Reading side-chain swaps in a minibinder against a Helicobacter ferredoxin

The starting design is a 64-residue helical minibinder, modelled with its first helix, a loop and the start of its third helix against a 4Fe-4S ferredoxin from Helicobacter. All the structures and changes in binding here come from computation, not measurement.

Target sequence: MTFLKRFAREGVLQNMPYATSALSEICIHCKDQPCIAHCPENIITLNPDNLPTLDFSENGCVFCGKCVEICFEHNGEHTGFQREREQTQVIMKISVNACLAWNKSICYSCKDVCPKEIKYLGMFYPEIISCNGCGLCLSRCPNGAIKIERMKDLL

Starting binder: NDEEQEREFMLIDEIYARIEAGDTSDARDALARIEKFLDDLDPDFPTARAEMESWRDNVRAVLA

Predicted structure:
Amino acid sequence: MTFLKRFAREGVLQNMPYATSALSEICIHCKDQPCIAHCPENIITLNPDNLPTLDFSENGCVFCGKCVEICFEHNGEHTGFQREREQTQVIMKISVNACLAWNKSICYSCKDVCPKEIKYLGMFYPEIISCNGCGLCLSRCPNGAIKIERMKDLL
Amino acid sequence: NDEEQEREFMLIDEIYARIEAGDTSDARDALARIEKFLDDLDPDFPTARAEMESWRDNVRAVLA
């Protein structure tokens, strides 16, 4: 089982690429939040706690690493990011009721942009087989069928 | 193969829609088809499996 479950809170892990649970303590003391302006996809915004997070309504994360680079230039090296893990802190799920393909319209919008794997049973019925939480599929879905699911705290 | 499984999924979906609408005349046939589909389904399709399992449970309740 998760050996830190009693100390892990769902809201402590910021949804940023490469993030560790240590990131929020760095961001609390960061005045300028230079990552926001330096994201080429313009997807970094502020959550209700005024901490950086990803907004997938228009675009997704391409894992370019610029937010990590500018954070280190601004705040110095720290353990808030783990560059070897190309992952955000969410995964995407398909709501079958809203999915055009599950409802027998031809649609490949999510598959066309997914950098991991979406597989179809025949011509319809897409499945997200692997996901890095980039959000590209959500940003492209024409009928709002892609839902964000928070990953459980790391273990 | 995936094309055959897709066709069977679509057939079951059509039968299930009638059951949901109150026409339960094919409920026993639907259950038999669902159970065979689940036995044969490629494990790469967990969402299709979960949908079919939900339909199975509802059809079982109709037949109870």

On binder helix 1, E6 hydrogen-bonds to the backbone of target M123 and F124, F9 and M10 cover a largely aromatic patch around target W102, F124 and Y125, and D13 forms a salt bridge with target K104. In the binder's loop, D44 pairs with target K119, and F45 lies across target K119, Y120, L121 and E127. Helix 3 holds that same E127 through T47 and A48. Throughout, residues numbered up to 64 are the binder's, and higher numbers are the target's.

The first mutant, D2N, gives a predicted gain and becomes the working design. At the start of helix 1, Asn rests against target L121 just as Asp does, while nearby E6 adds a hydrogen bond to the backbone of target G122. Removing a negative charge may let this end of the helix settle more comfortably beside the target's backbone carbonyls.

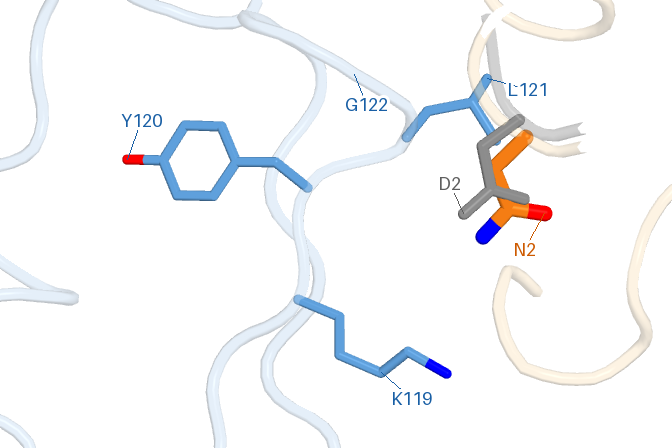
D2N beside target K119, Y120, L121 and G122, with the old side chain gray, the new one orange and target residues blue. Only one of the repeated predictions is pictured each time, with dashes for its possible hydrogen bonds; a bond that most other predictions lack is treated as absent in the text.

With D44E, predicted binding is reduced, so D44 stays. Either acid at this loop position forms the salt bridge to target K119, but E6 loses its new bond to G122. The extra methylene seems to add flexibility without buying a contact in this setting.

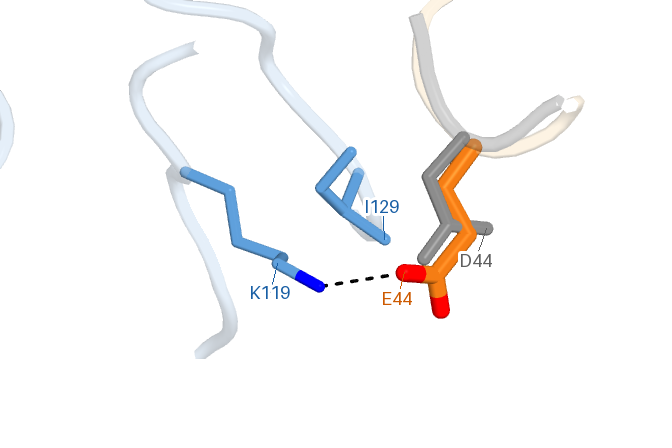
D44E with target K119 and I129.

Combining D42F, T47K and A48R brings a large predicted loss, and the binder can no longer be placed reliably. D42 only grazes target K119, whereas T47 and A48 hydrogen-bond to E127. Positive charges beside a glutamate may look attractive, but long side chains could disrupt a close backbone fit. That is a guess, since the swaps are not separated.

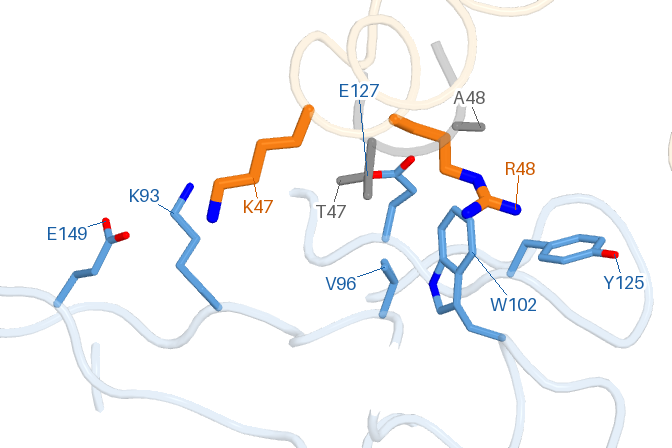
T47K and A48R laid onto the earlier design's pose, near target V96, W102, Y125 and E127.

Q5L, F9V and L41S together reduce predicted binding. L5 keeps the contact Q5 has with target L121, but V9 touches L121 and Y125 without reaching W102. S41 gives up a faint contact with L121, and F45 slips off Y120. D13 gains a hydrogen bond to Y125, which apparently cannot make up for the thinner hydrophobic cover.

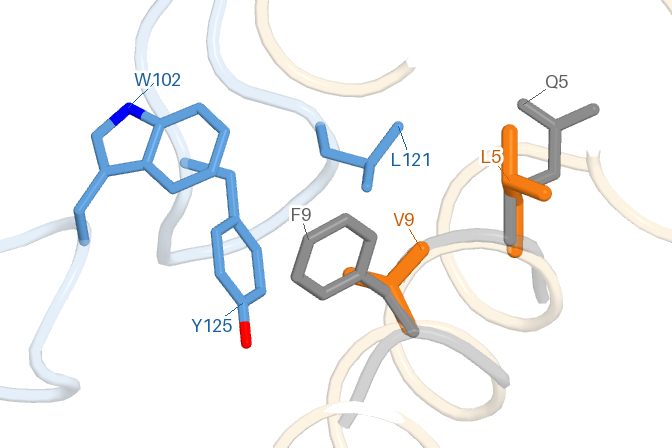
F9V and Q5L with target W102, L121 and Y125.

The mutant carrying N2S, E6D and F45Y shows a large predicted loss. Asp keeps the charge at position 6 but makes none of Glu's hydrogen bonds to the backbone of target G122, M123 and F124, presumably because it is too short. S2 only skims the target, and Y45 loses K119, so any of these swaps could contribute.

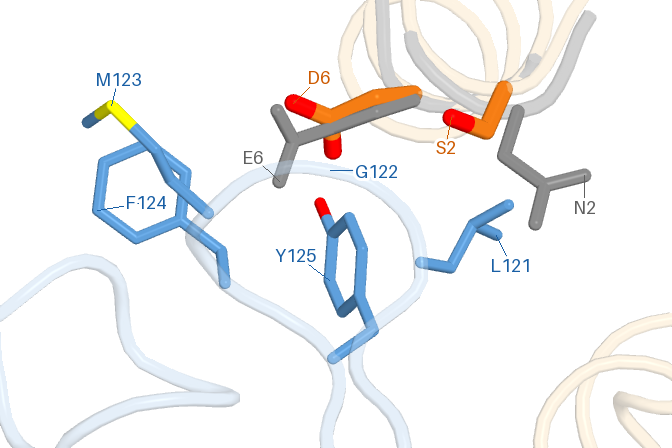
E6D and N2S beside the target stretch from L121 to Y125.

For E6I, F9E and E51L, predicted binding is sharply reduced. The Ile side chain cannot hydrogen-bond to the target backbone, and E9 loses W102 while putting a charge against Y125. L51 still touches W102. New contacts from F37 and L41 to L121 do not compensate, and M10 also loses Y125, which suggests the trouble lies mainly on helix 1.

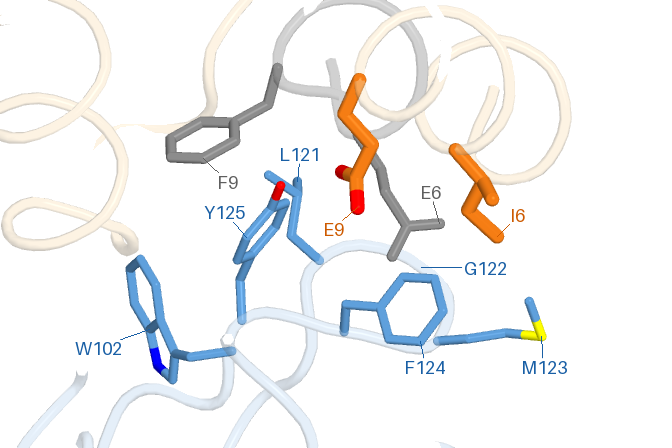
E6I and F9E with target W102 and residues L121 to Y125.

F45I alone causes a large predicted loss, with no dependable bound arrangement. Ile is hydrophobic too, so greasiness is not enough in this loop. The broad Phe ring probably spans target K119, Y120, L121 and E127 in a way that a shorter, branched side chain cannot.

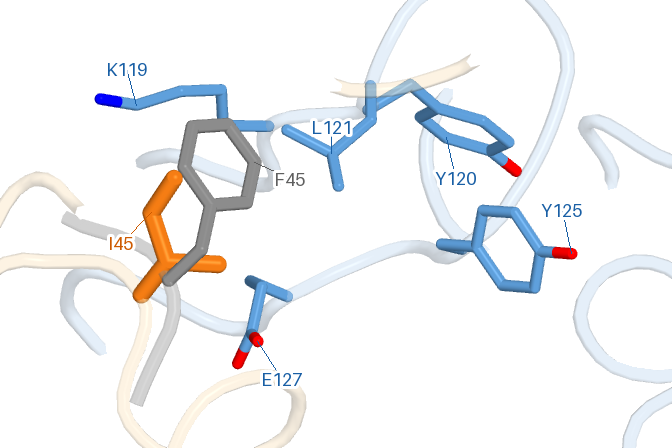
F45I among target K119, Y120, L121, Y125 and E127.

E6I by itself also greatly reduces predicted binding and leaves the binder's placement uncertain. This swap is therefore damaging even without its earlier companions. It removes Glu's hydrogen bonds and likely pushes a branched, nonpolar group against the polar backbone around target G122.

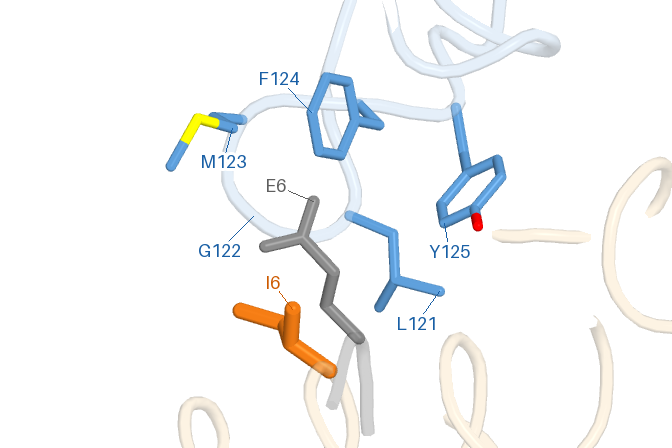
E6I beside target L121, G122, M123, F124 and Y125.

With E6G, D44E and P46T, predicted binding is improved, and all three enter the working design. G6 gives up Glu's hydrogen bonds and hardly meets the target, but N2 gains a backbone-to-backbone bond with G122, perhaps because the helix can approach more closely. E44 keeps the K119 salt bridge and reaches I129. T46 adds a backbone hydrogen bond to target E127, which makes chemical sense because Thr has the amide NH that Pro lacks. D44E is unfavorable alone, so its partners or the changed setting probably account for the gain.

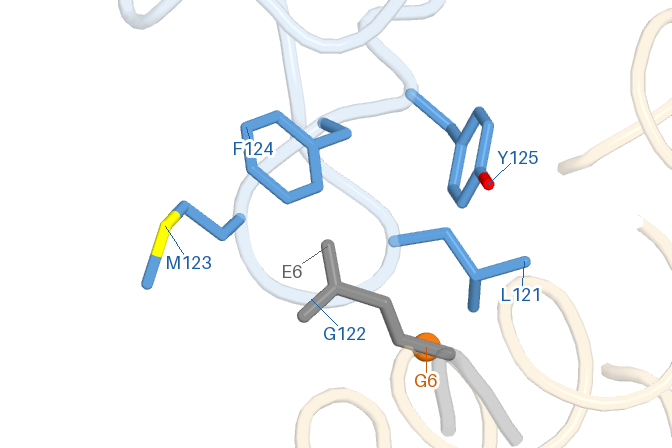
E6G beside target residues L121 to Y125.

L41M, E44G and E51K yield a predicted gain and are carried forward as well. M41 leaves target L121, G44 gives up the K119 salt bridge, and K51 on helix 3 trades contact with W102 for a light brush with V96. N2 now bonds to the G122 backbone through its side chain. These mostly lost contacts do not explain the gain, though they show that the salt bridge is dispensable here.

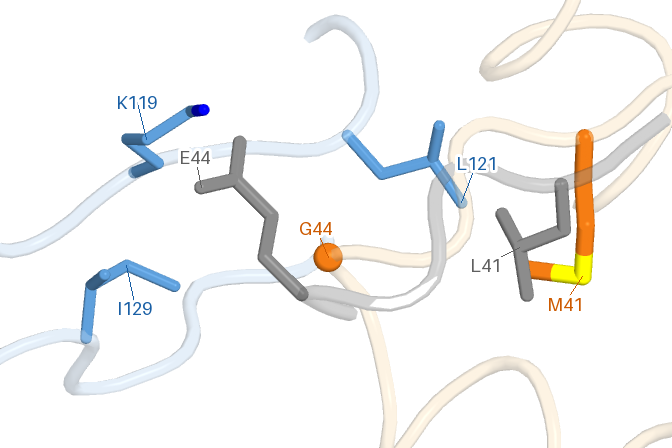
E44G and L41M with target K119, L121 and I129.

G6F produces a large predicted loss. Phe touches the whole target stretch from L121 to Y125, far more than Gly does, yet T46 loses its backbone bond to E127. A plausible reading is that the ring acts as a wedge, adding local contact while shifting helix 3 out of its best position.

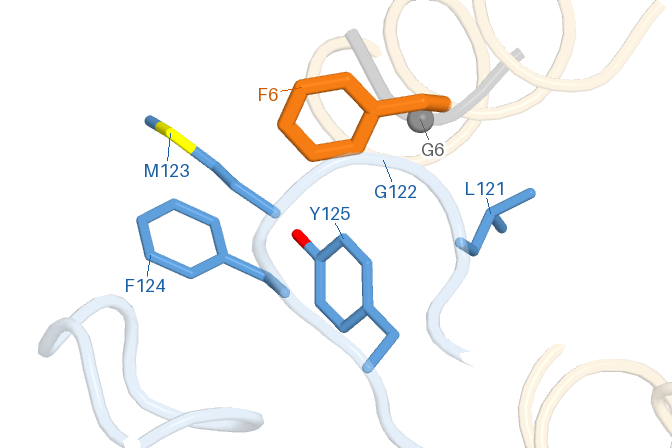
G6F with target L121, G122, M123, F124 and Y125.

After N2Q, predicted binding is reduced. In the working design, the Asn side chain hydrogen-bonds to the backbone of target Y120 and G122, whereas Gln leaves only a backbone-to-backbone bond with G122. The amide group is the same, so its reach appears to matter.

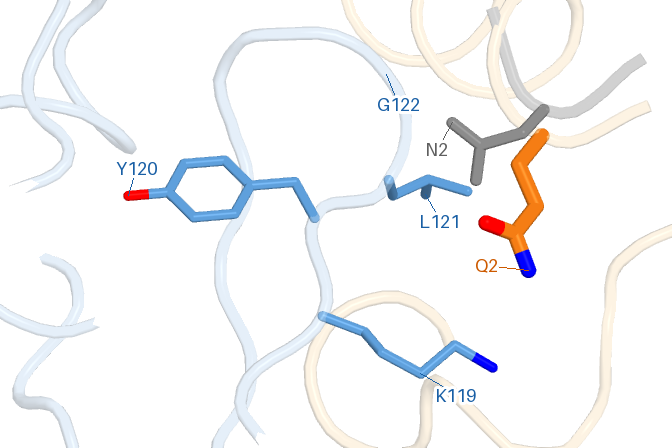
N2Q with target K119, Y120, L121 and G122.

G6W, M10L and T46N add up to a large predicted loss. L10 and N46 preserve the contacts of the residues they replace. W6 spreads over target L121 to Y125, while N2 loses its bond to G122, F9 loses L121 and D13 loses the K104 salt bridge. Given the G6F result, bulk at position 6 is the likeliest cause.

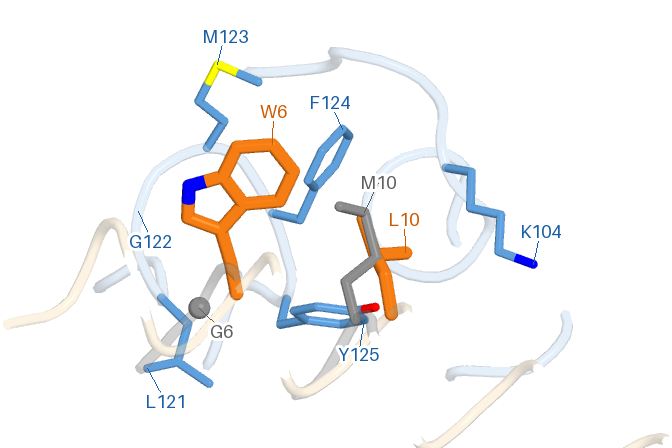
G6W and M10L with target K104 and residues L121 to Y125.

When F37E, F45Y and A48G are combined, predicted binding is greatly reduced, and there is no trustworthy complex to inspect. E37 puts a charge on helix 2 where Phe lightly meets target L121, Y45 adds a hydroxyl to a closely surrounded ring, and G48 may loosen the helical turn that holds E127. Their effects cannot be told apart.

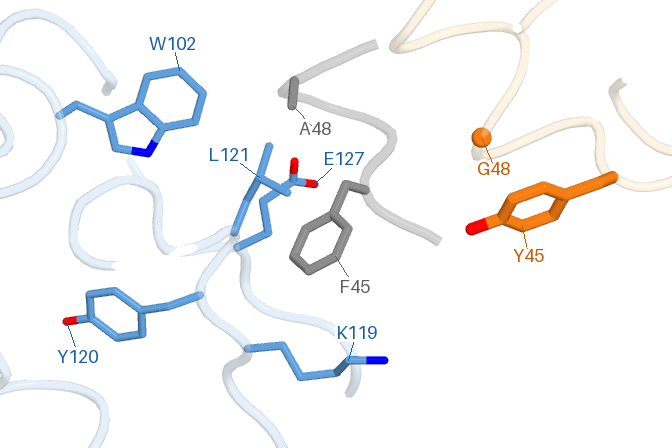
F45Y and A48G laid onto the earlier design's pose, with target W102, K119, Y120, L121 and E127.

N2Y, M10L and G44M leave predicted binding essentially unchanged, and the working design stays as it is. Y2 replaces Asn's side-chain bonds with a contact to target L121 and a backbone bond to G122. L10 covers K104, F124 and Y125 as Met does, and M44 reaches K119 and I129. The swaps may each be tolerated, or small gains and losses may cancel.

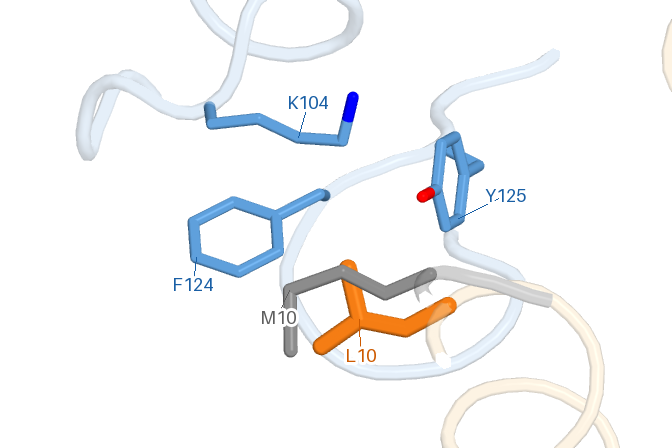
M10L with target K104, F124 and Y125.

The N2T, G6E and G44D mutant comes out as a predicted loss. E6 recovers its bonds to the backbone of target M123 and F124, and D44 recovers the K119 salt bridge, while T2 leans on L121 without Asn's hydrogen bonds. The restored acids seem to offer less than the arrangement built around N2 and G6.

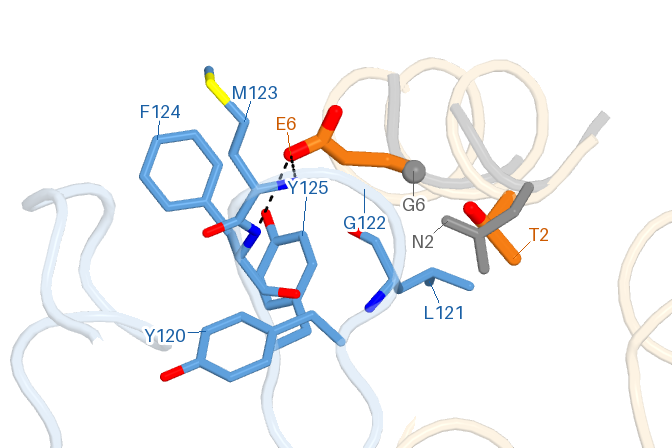
G6E and N2T along target Y120 to Y125.

With N2S, G6E and A48F, the predicted loss is large. S2 keeps a bond to target G122, and E6 again bonds to M123 and F124. F48 retains its backbone bond to E127 and adds contact with W102, L121 and Y125, but F9 and F45 both lose L121, and D13 parts from K104. The new ring may be crowding out the existing ones.

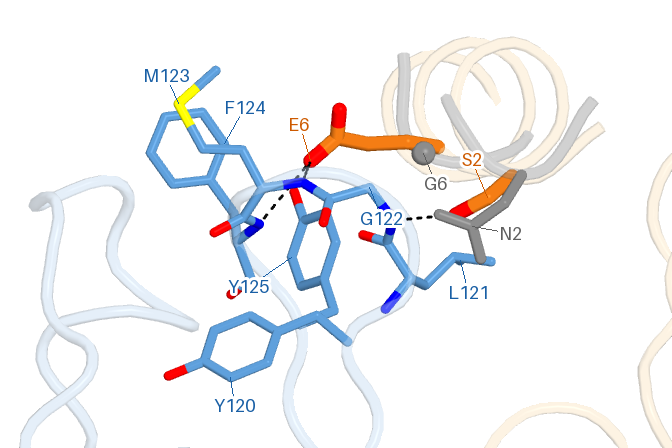
G6E and N2S along target Y120 to Y125.

F9I, D42R and T47Y reduce predicted binding steeply. Y47 reaches target I94 and V96 and bonds to the I94 backbone, but gives up Thr's side-chain bond to E127. I9 keeps only Y125, losing W102 and L121, R42 makes no lasting contact, and F45 loses Y120. New contacts at the rim apparently do not repay those lost in the middle.

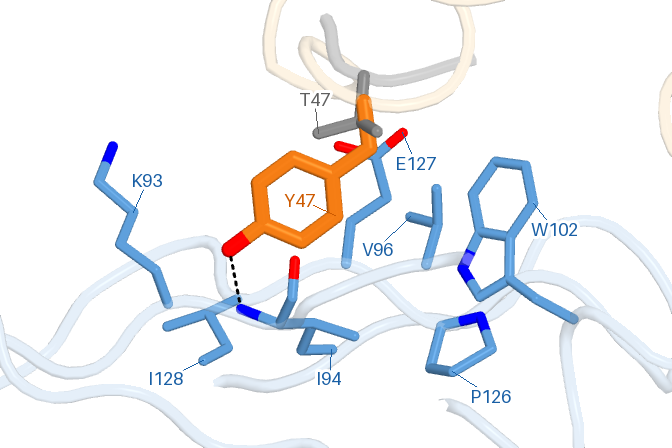
T47Y with target I94, V96, W102 and E127.

N2L, F45R and K51V result in a predicted loss. R45 forms a salt bridge with target E127 and bonds to the backbone of K119 and Y125, but lacks Phe's contact with Y120. L2 loses Asn's side-chain bonds, while V51 settles against V96 and W102. Arg's long chain and polar tip may partly stand in for the ring, though the other swaps blur the comparison.

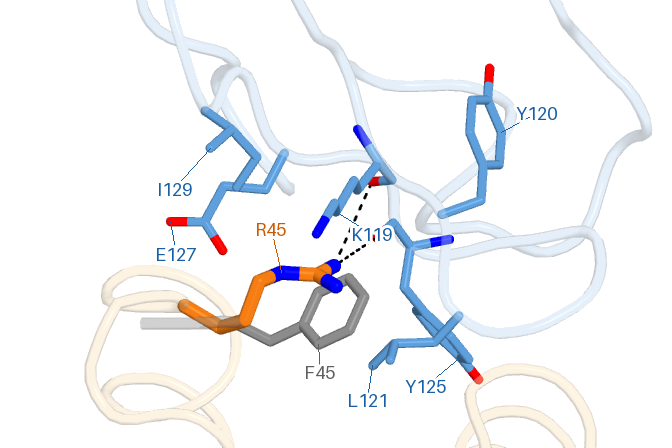
F45R among target K119, Y120, L121, Y125, E127 and I129.

The best design overall is thus the working design reached with L41M, E44G and E51K. It differs from the start by D2N, E6G, L41M, D44G, P46T and E51K, its predicted binding is greatly improved, and its interface is modelled with confidence.

Final binder: NNEEQGREFMLIDEIYARIEAGDTSDARDALARIEKFLDDMDPGFTTARAKMESWRDNVRAVLA

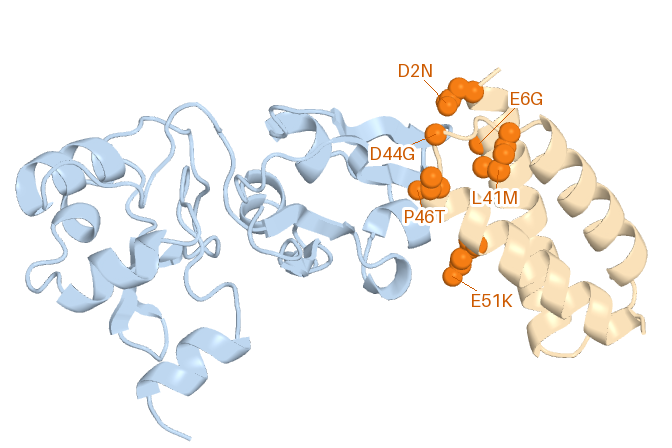
The whole final complex, with the target pale blue, the binder pale orange and side chains that differ from the start as orange spheres.

For this target, the predictions favor Phe at binder position 45, across target K119, Y120, L121 and E127, and Phe at position 9, over W102, L121 and Y125, although position 9 is only varied alongside other swaps. Beside these sit Met, or apparently Leu, at position 10, and D13, which pairs with K104 and bonds to Y125. They also favor presenting the start of helix 3 to target E127, with backbone hydrogen bonds from positions 46 to 48, a Thr hydroxyl at 47 and a small Ala at 48. Near target G122, the preferred combination is Asn at position 2 and Gly at position 6.

The clearest things to avoid are bulky hydrophobic residues at position 6 and Ile in place of the ring at 45. The combined mutants also argue against large side chains at 47 and 48 and against smaller or charged ones at 9. A salt bridge from position 44 to target K119 is optional, and added contacts tend to bring a predicted loss when they displace the central aromatic contacts or the hydrogen bonds to E127.